User: The target is a carboxypeptidase regulatory-like domain-containing protein from Nocardia, possibly a single domain of it, and the binder is a 64-residue minibinder.

Target: MRRTLFTASILTGLALTPGLAAAQGLGQVTIQVQASTLGTNFPVTGLTTTVTPCSGGKPVASATTGPKGTATALVGLGCYRVKATAVPAGCSLDGNPTTQVVALPGSSPRATYHVRCA

Starting design: DVYKISYDEFKRSTKSAKLLRRPRFQSPNGQAFYMLYKYDGKITEYLMFIDKKGNITVYVIPPQ

Folding the sequences together gives this model.
């Protein structure tokens, strides 16, 4: 996947946005989601989160962790609740499923989750 | 849509409003507060960032 553009027809895109660090659109912020095993800190794939404004309402983003145990969600400035809504089979979430974060200009807030897997 | 105001303007804008919530968030470069204020039946959301030197920036999140 990372290696090639041979199926670029699919894609695209990469795009030339070398600065995914440079947020897309003015006033947008990337929330980082990280999931790992409790104690051993191995990356956890397949942990799904939803992102909802702290004021309530509908989720504005969703992110599921990939092979590195990470995912991102792009949101506007504000306060958000990042809630873990699913964990991989054989795992259970350790601690509170909801993390509150603030998206400030130039920041990249992180929601971290730990799971116990059999 | 989100815009900045001064701390003085924030104080004036919230003087007669009721603070509903003010959770605090730690950040590498300071602290942030998310604040909900109610005035005349309307909710206004603010973000306040206080850097390590004590400088305050306030952002207004307009209602949607």
């Amino acid at each position: 996947m990372r290696r090639t553009l041979f199926t670029a027809s699919i894609l695209t895109g990469l795009a030339l946005t070398p600065g995914l660090a440079a947020a897309q659109g003015l006033g947008q912020v990337t929330i980082q989601v990280q999931a790992s095993t409790l104690g051993t800190n191995f990356p956890v794939t397949g942990l799904t989160t939803t992102v909802t404004p702290c004021s309530g309402g509908k989720p504005v983003a969703s992110a599921t962790t990939g092979p590195k145990g990470t995912a991102t969600a792009l949101v506007g400035l504000g306060c958000y609740r990042v809630k873990a809504t699913a964990v991989p089979a054989g795992c259970s979430l350790d601690g509170n499923p909801t993390t509150q974060v603030v998206a400030l200009p130039g920041s990249s807030p992180r929601a971290t989750y730990h799971v116990r897997c059999a | 849509d989100v815009y900045k105001i001064s701390y003085d303007e924030f104080k004036r804008s919230t003087k007669s409003a009721k603070l509903l919530r003010r959770p605090r968030f730690q950040s590498p470069n300071g602290q942030a507060f998310y604040m909900l204020y109610k005035y005349d039946g309307k909710i206004t959301e603010y973000l306040m960032f206080i850097d390590k030197k004590g400088n305050i920036t306030v952002y207004v999140i307009p209602p949607q």

What is the site like?

Advisor: It is largely hydrophobic, comprising the target's strand residues Gly78, Cys79, Arg81 and Gln100 through Ala103, and loop residues Cys54, Ser55, Leu77, Leu104 and Pro105. All structures and outcomes here are computed predictions, not measurements.

User: Each substitution is in the binder and is compared with the incumbent, the best design so far. What does p.Tyr34Lys do?

Advisor: Tyr34, on strand 3, rests against the target's Cys54 and Cys79. Predicted binding is greatly reduced. The variant has no reliable pose, probably because a flexible, charged chain cannot replace a ring over these cysteines.

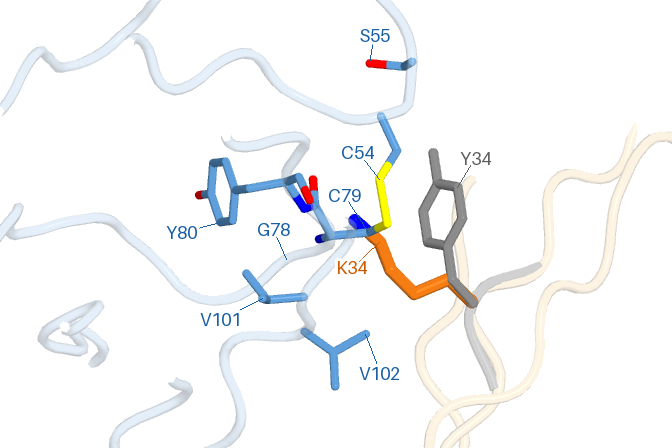
Substitution p.Tyr34Lys, with the old side chain gray, the new one orange and target residues, including Cys54 and Cys79, blue. The close-ups each come from a single predicted structure, whose polar contacts are dashed; the text counts only contacts that most of the models share.

User: And p.Pro23Ile?

Advisor: Pro23, on strand 2, has no consistent target contact. This variant is superior by the score and becomes the incumbent. Ile23 grazes the target's Cys54, Cys79 and Gln100, and may help by adding nonpolar surface while suiting a strand better than proline.

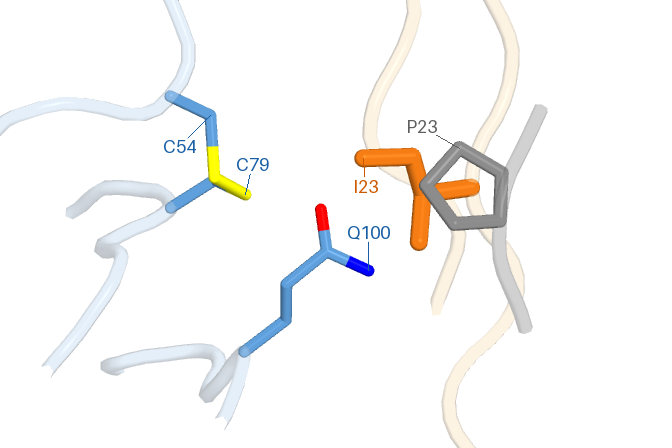
Substitution p.Pro23Ile with target Cys54, Cys79 and Gln100.

User: What about p.Phe25Leu?

Advisor: Phe25, on strand 2, covers the target's Cys79, Gln100, Val101 and Val102. Predicted affinity decreases sharply. No dependable pose emerges, suggesting that leucine is too small to span this patch.

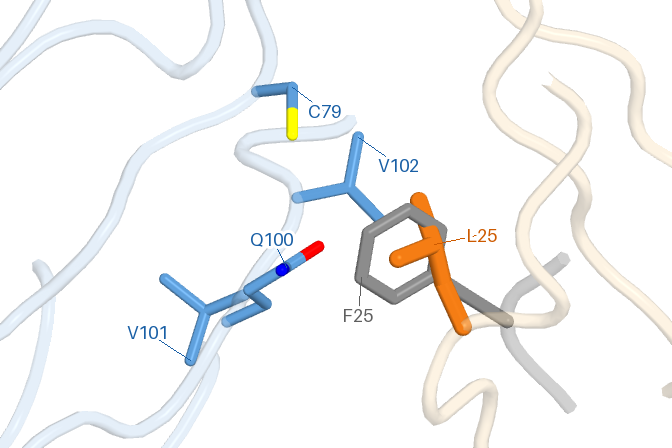
Substitution p.Phe25Leu with target Cys79, Gln100, Val101 and Val102.

User: How does p.Arg21Tyr fare?

Advisor: Arg21, on strand 2, hydrogen-bonds to the target's Cys54 backbone and lies near its similarly charged Arg81. The variant is inferior by the score. Tyr21 hydrogen-bonds to Arg81 and the binder shifts, so the lost backbone bond may matter more than the relieved repulsion.

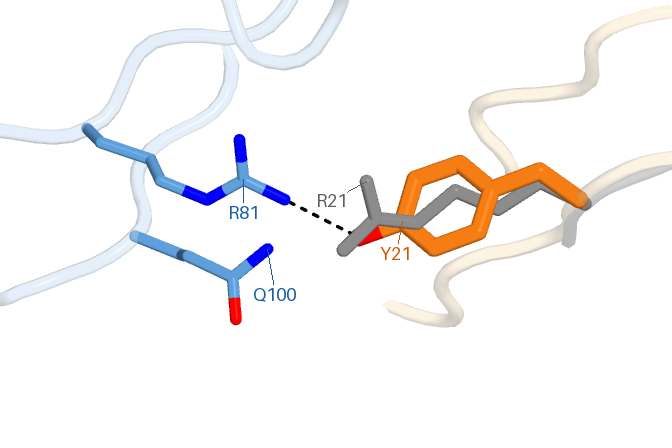
Substitution p.Arg21Tyr with target Arg81 and Gln100.

User: What does p.Tyr34Lys do with Ile23 present?

Advisor: Tyr34 still lies against the target's Cys54 and Cys79. Predicted binding is again greatly reduced. The binder cannot be placed reliably, so Ile23 apparently does not compensate for the ring.

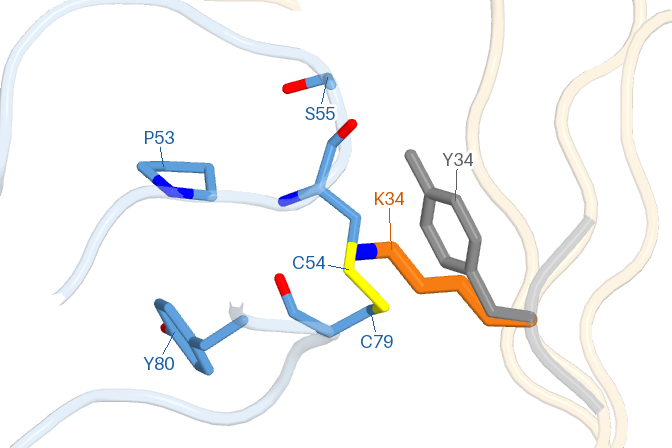
Substitution p.Tyr34Lys with target Cys54, Ser55 and Cys79.

User: And p.Glu45Asn?

Advisor: Glu45, on strand 4, only brushes the target's Ser55. Predicted affinity decreases steeply. Asn45 keeps that touch, but the binder moves, separating its Leu47 from target Gly78 and its Tyr59 from target Leu104. The cost may lie in that rearrangement.

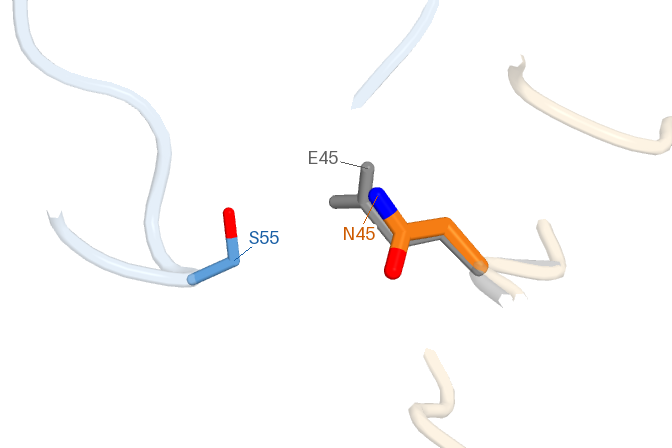
Substitution p.Glu45Asn with target Ser55.

User: What happens with p.Tyr34Leu?

Advisor: It replaces the ring over the target's Cys54 and Cys79. By the score, the variant is far inferior. Its placement is uncertain, which suggests that this position needs a broad aromatic face as well as hydrophobicity.

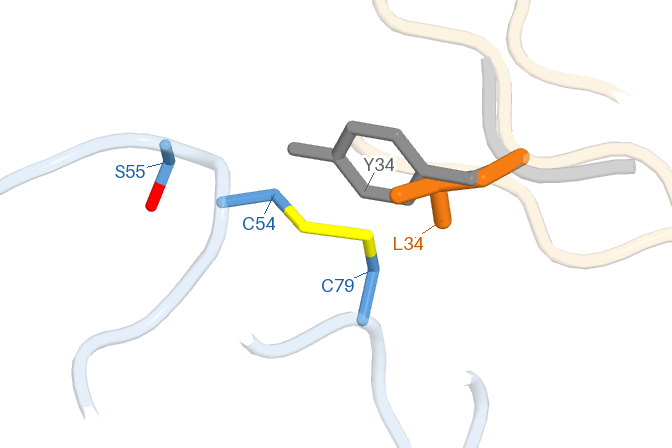
Substitution p.Tyr34Leu with target Cys54, Ser55 and Cys79.

User: And p.Leu47Glu?

Advisor: Leu47, on strand 4, nestles against the target's Leu77, Gly78 and Leu104. Predicted binding is severely reduced. There is no trustworthy pose, probably because burying a carboxylate among nonpolar groups sacrifices its interactions with water.

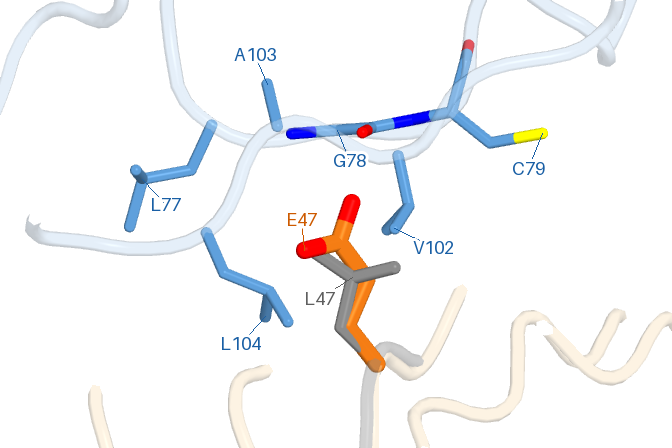
Substitution p.Leu47Glu with target Leu77, Gly78, Val102 and Leu104.

User: How about p.Phe49Leu?

Advisor: Phe49, also on strand 4, leans on the target's Leu104. Predicted affinity decreases greatly. Leu49 still meets Leu104, while the binder's Ala32 gains contact with that residue and Tyr59 loses it. These contacts do not readily explain so large an effect.

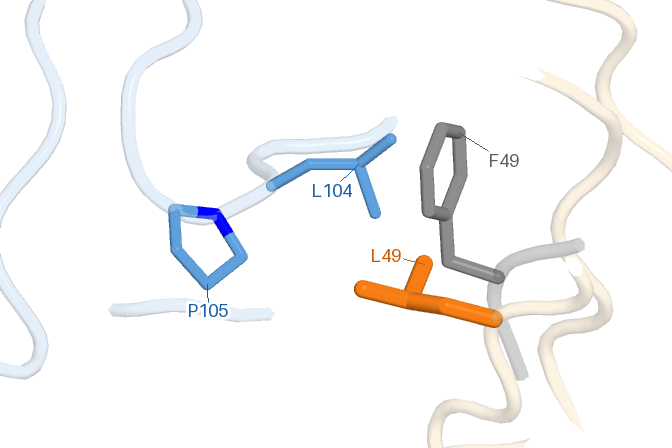
Substitution p.Phe49Leu with target Leu104 and Pro105.

User: What does p.Ile23Thr do?

Advisor: Ile23 lightly touches the target's Cys54, Cys79 and Gln100. Predicted binding is reduced. Thr23 grazes only Gln100, and the binder shifts, bringing its Tyr59 against target Leu26. Both side chains are beta-branched, so isoleucine's larger nonpolar surface may be the difference.

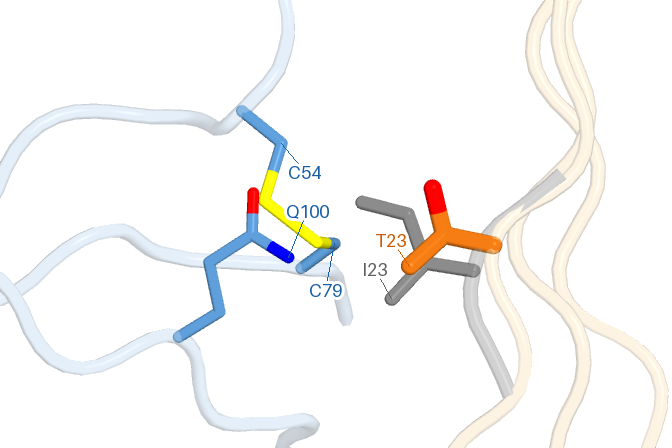
Substitution p.Ile23Thr with target Cys54, Cys79 and Gln100.

User: And p.Glu45Gln?

Advisor: Glu45 has just its faint contact with target Ser55. The variant is inferior by the score. Gln45 lacks the charge but touches Ser55 similarly, leaving the result unexplained by contacts.

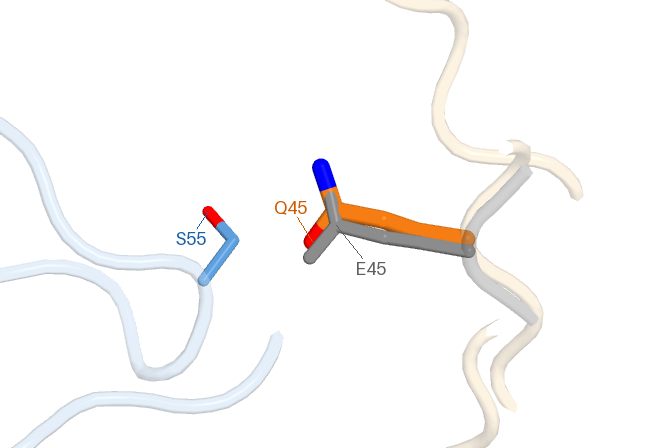
Substitution p.Glu45Gln with target Ser55.

User: What about p.Glu45Ile?

Advisor: It replaces the same glutamate beside target Ser55. Predicted binding is essentially unchanged, and the incumbent stays. Ile45 still brushes Ser55, but in a shifted pose the binder's Tyr34, Ile61 and Gln64 reach the target's Gly78, Leu77 and Pro53, respectively. These gains may offset binder Leu47 leaving Gly78 and binder Tyr59 leaving target Leu104.

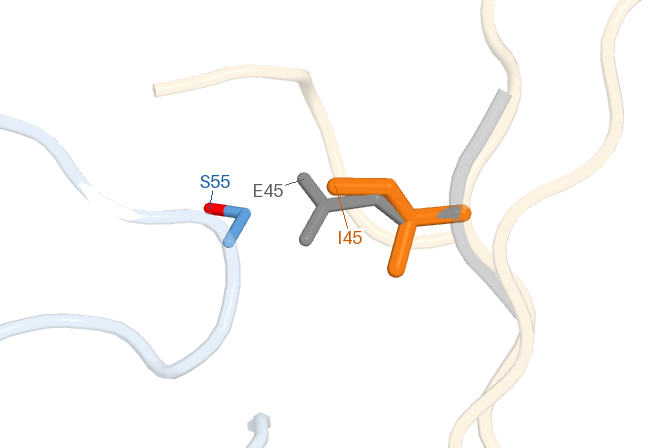
Substitution p.Glu45Ile with target Ser55.

User: And p.Ser27Leu?

Advisor: Ser27, on strand 2, makes no lasting contact with the target. Predicted affinity increases greatly, and this variant becomes the incumbent. Leu27 settles against target Val102, probably extending the hydrophobic surface beside the binder's Phe25.

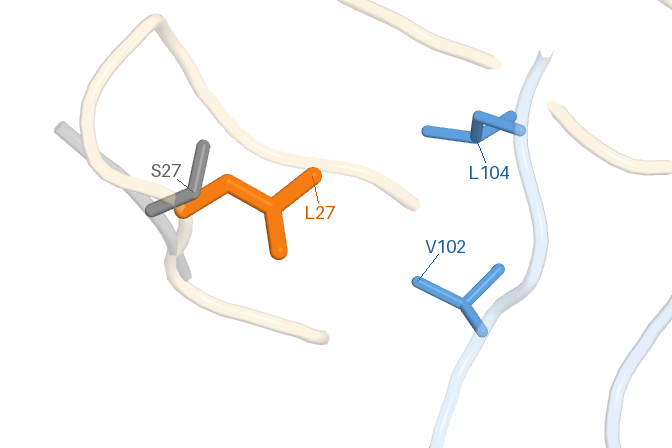
Substitution p.Ser27Leu with target Val102 and Leu104.

User: How does p.Ile23Lys fare?

Advisor: In this incumbent, Ile23 sits against target Gln100. The variant is inferior by the score. Lys23 keeps that contact, and the binder's Glu45 presses closer to target Serine 55. The contacts give no clear cause, though a charge may suit this spot less than a nonpolar branch.

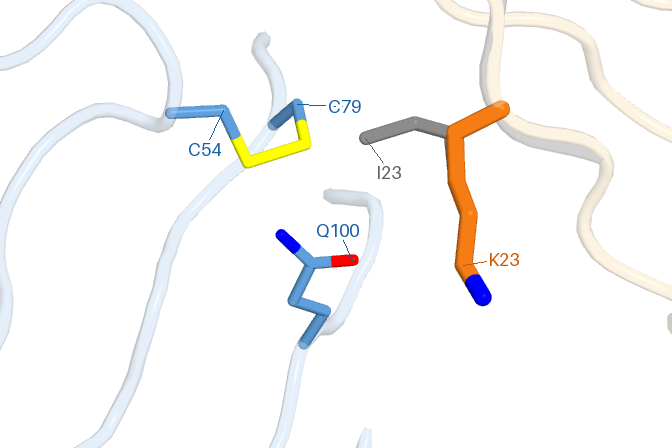
Substitution p.Ile23Lys with target Cys54, Cys79 and Gln100.

User: And p.Glu45Lys?

Advisor: Glu45 only skims target Ser55 in the incumbent. Predicted binding is drastically reduced. No reliable pose remains. Positive charge may be unwelcome here, although the tolerated isoleucine suggests that negative charge is not essential.

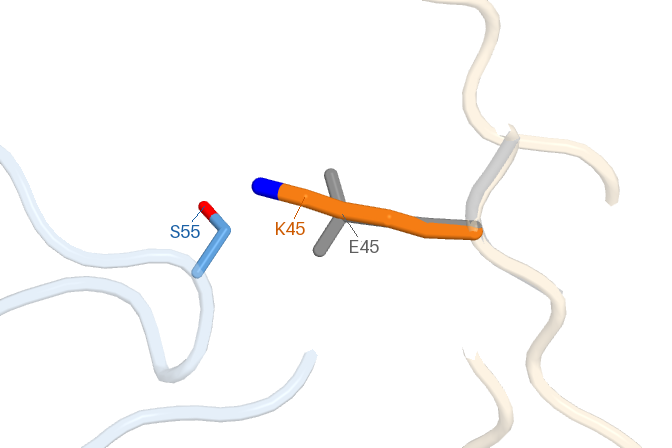
Substitution p.Glu45Lys with target Ser55.

User: What happens with p.Tyr34Trp?

Advisor: Tyr34 covers the target's Cys54 and Cys79. Predicted binding is improved, making this variant the incumbent. Trp34 keeps both cysteines and adds target Ser55, while binder Ile23 gains Cys54. The larger ring seems to outweigh the binder's Leu47 and Tyr59 parting from target Gly78 and Leu104, respectively.

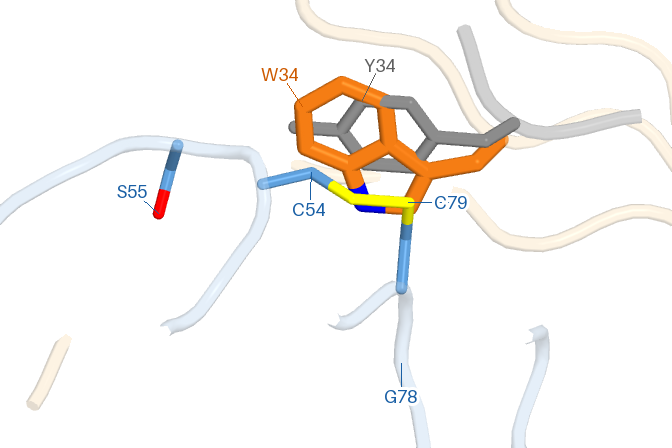
Substitution p.Tyr34Trp with target Cys54, Ser55, Gly78 and Cys79.

User: What about p.Phe25Val?

Advisor: Phe25 spans the target's Cys79, Gln100, Val101 and Val102. This variant is far inferior by the score. Val25 reaches only Val102, which the binder's Leu27 no longer contacts. As with leucine, a smaller aliphatic group seems unable to replace the ring.

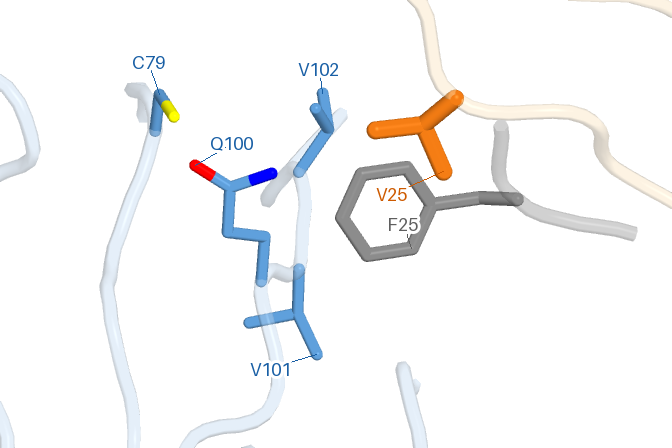
Substitution p.Phe25Val with target Cys79, Gln100, Val101 and Val102.

User: And p.Val2Ala?

Advisor: Val2, in a loop, rests on target Leu77. Predicted affinity is about the same, so the incumbent stays. Ala2 keeps the contact and binder Ile61 also reaches Leu77, perhaps making up for the lost bulk.

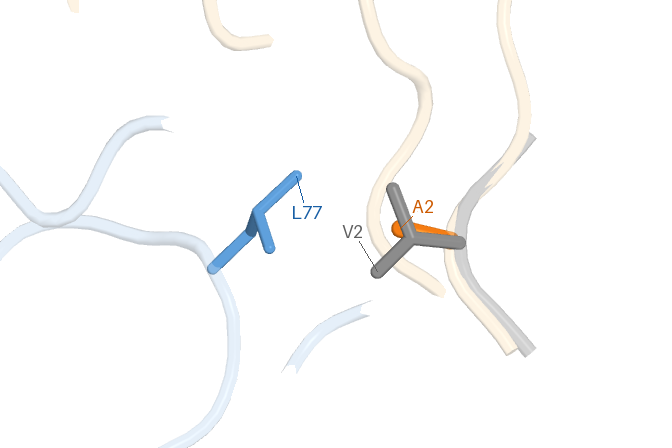
Substitution p.Val2Ala with target Leu77.

User: Which design is best overall?

Advisor: The one carrying p.Pro23Ile, p.Ser27Leu and p.Tyr34Trp. It is far superior to the start by the score, and its interface is predicted with confidence.

Final design: DVYKISYDEFKRSTKSAKLLRRIRFQLPNGQAFWMLYKYDGKITEYLMFIDKKGNITVYVIPPQ

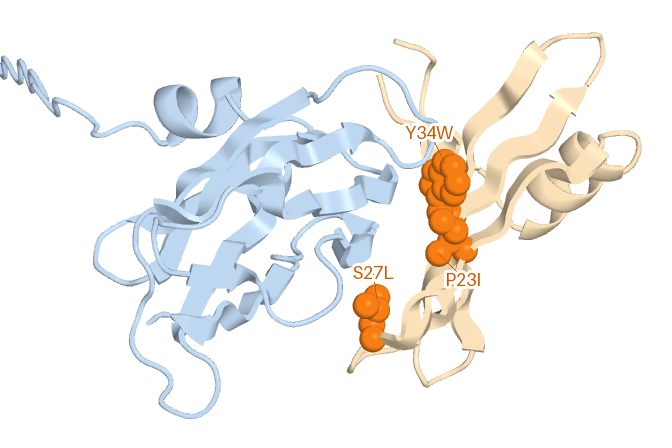
The final complex, with the target pale blue, the binder pale orange and side chains that differ from the start as orange spheres.

User: What does this target want from a binder?

Advisor: The predictions favor a hydrophobic strand face with broad rings: Phe25 over the target's Cys79 and Gln100 through Val102, tryptophan ahead of tyrosine at 34 over its Cys54 and Cys79, and Phe49 on its Leu104. Aliphatic residues complete the face, with Ile23 by target Cys54 and Gln100, Leu27 on target Val102, and Leu47 on target Val102 and Leu104.

They also favor keeping the binder's Arg21, with its hydrogen bond to the target backbone. Binder position 45 accepts glutamate or isoleucine, and position 2 valine or alanine. They disfavor smaller aliphatic replacements for the rings, lysine at 23, 34 or 45, glutamate at 47, threonine at 23 and amide side chains at 45.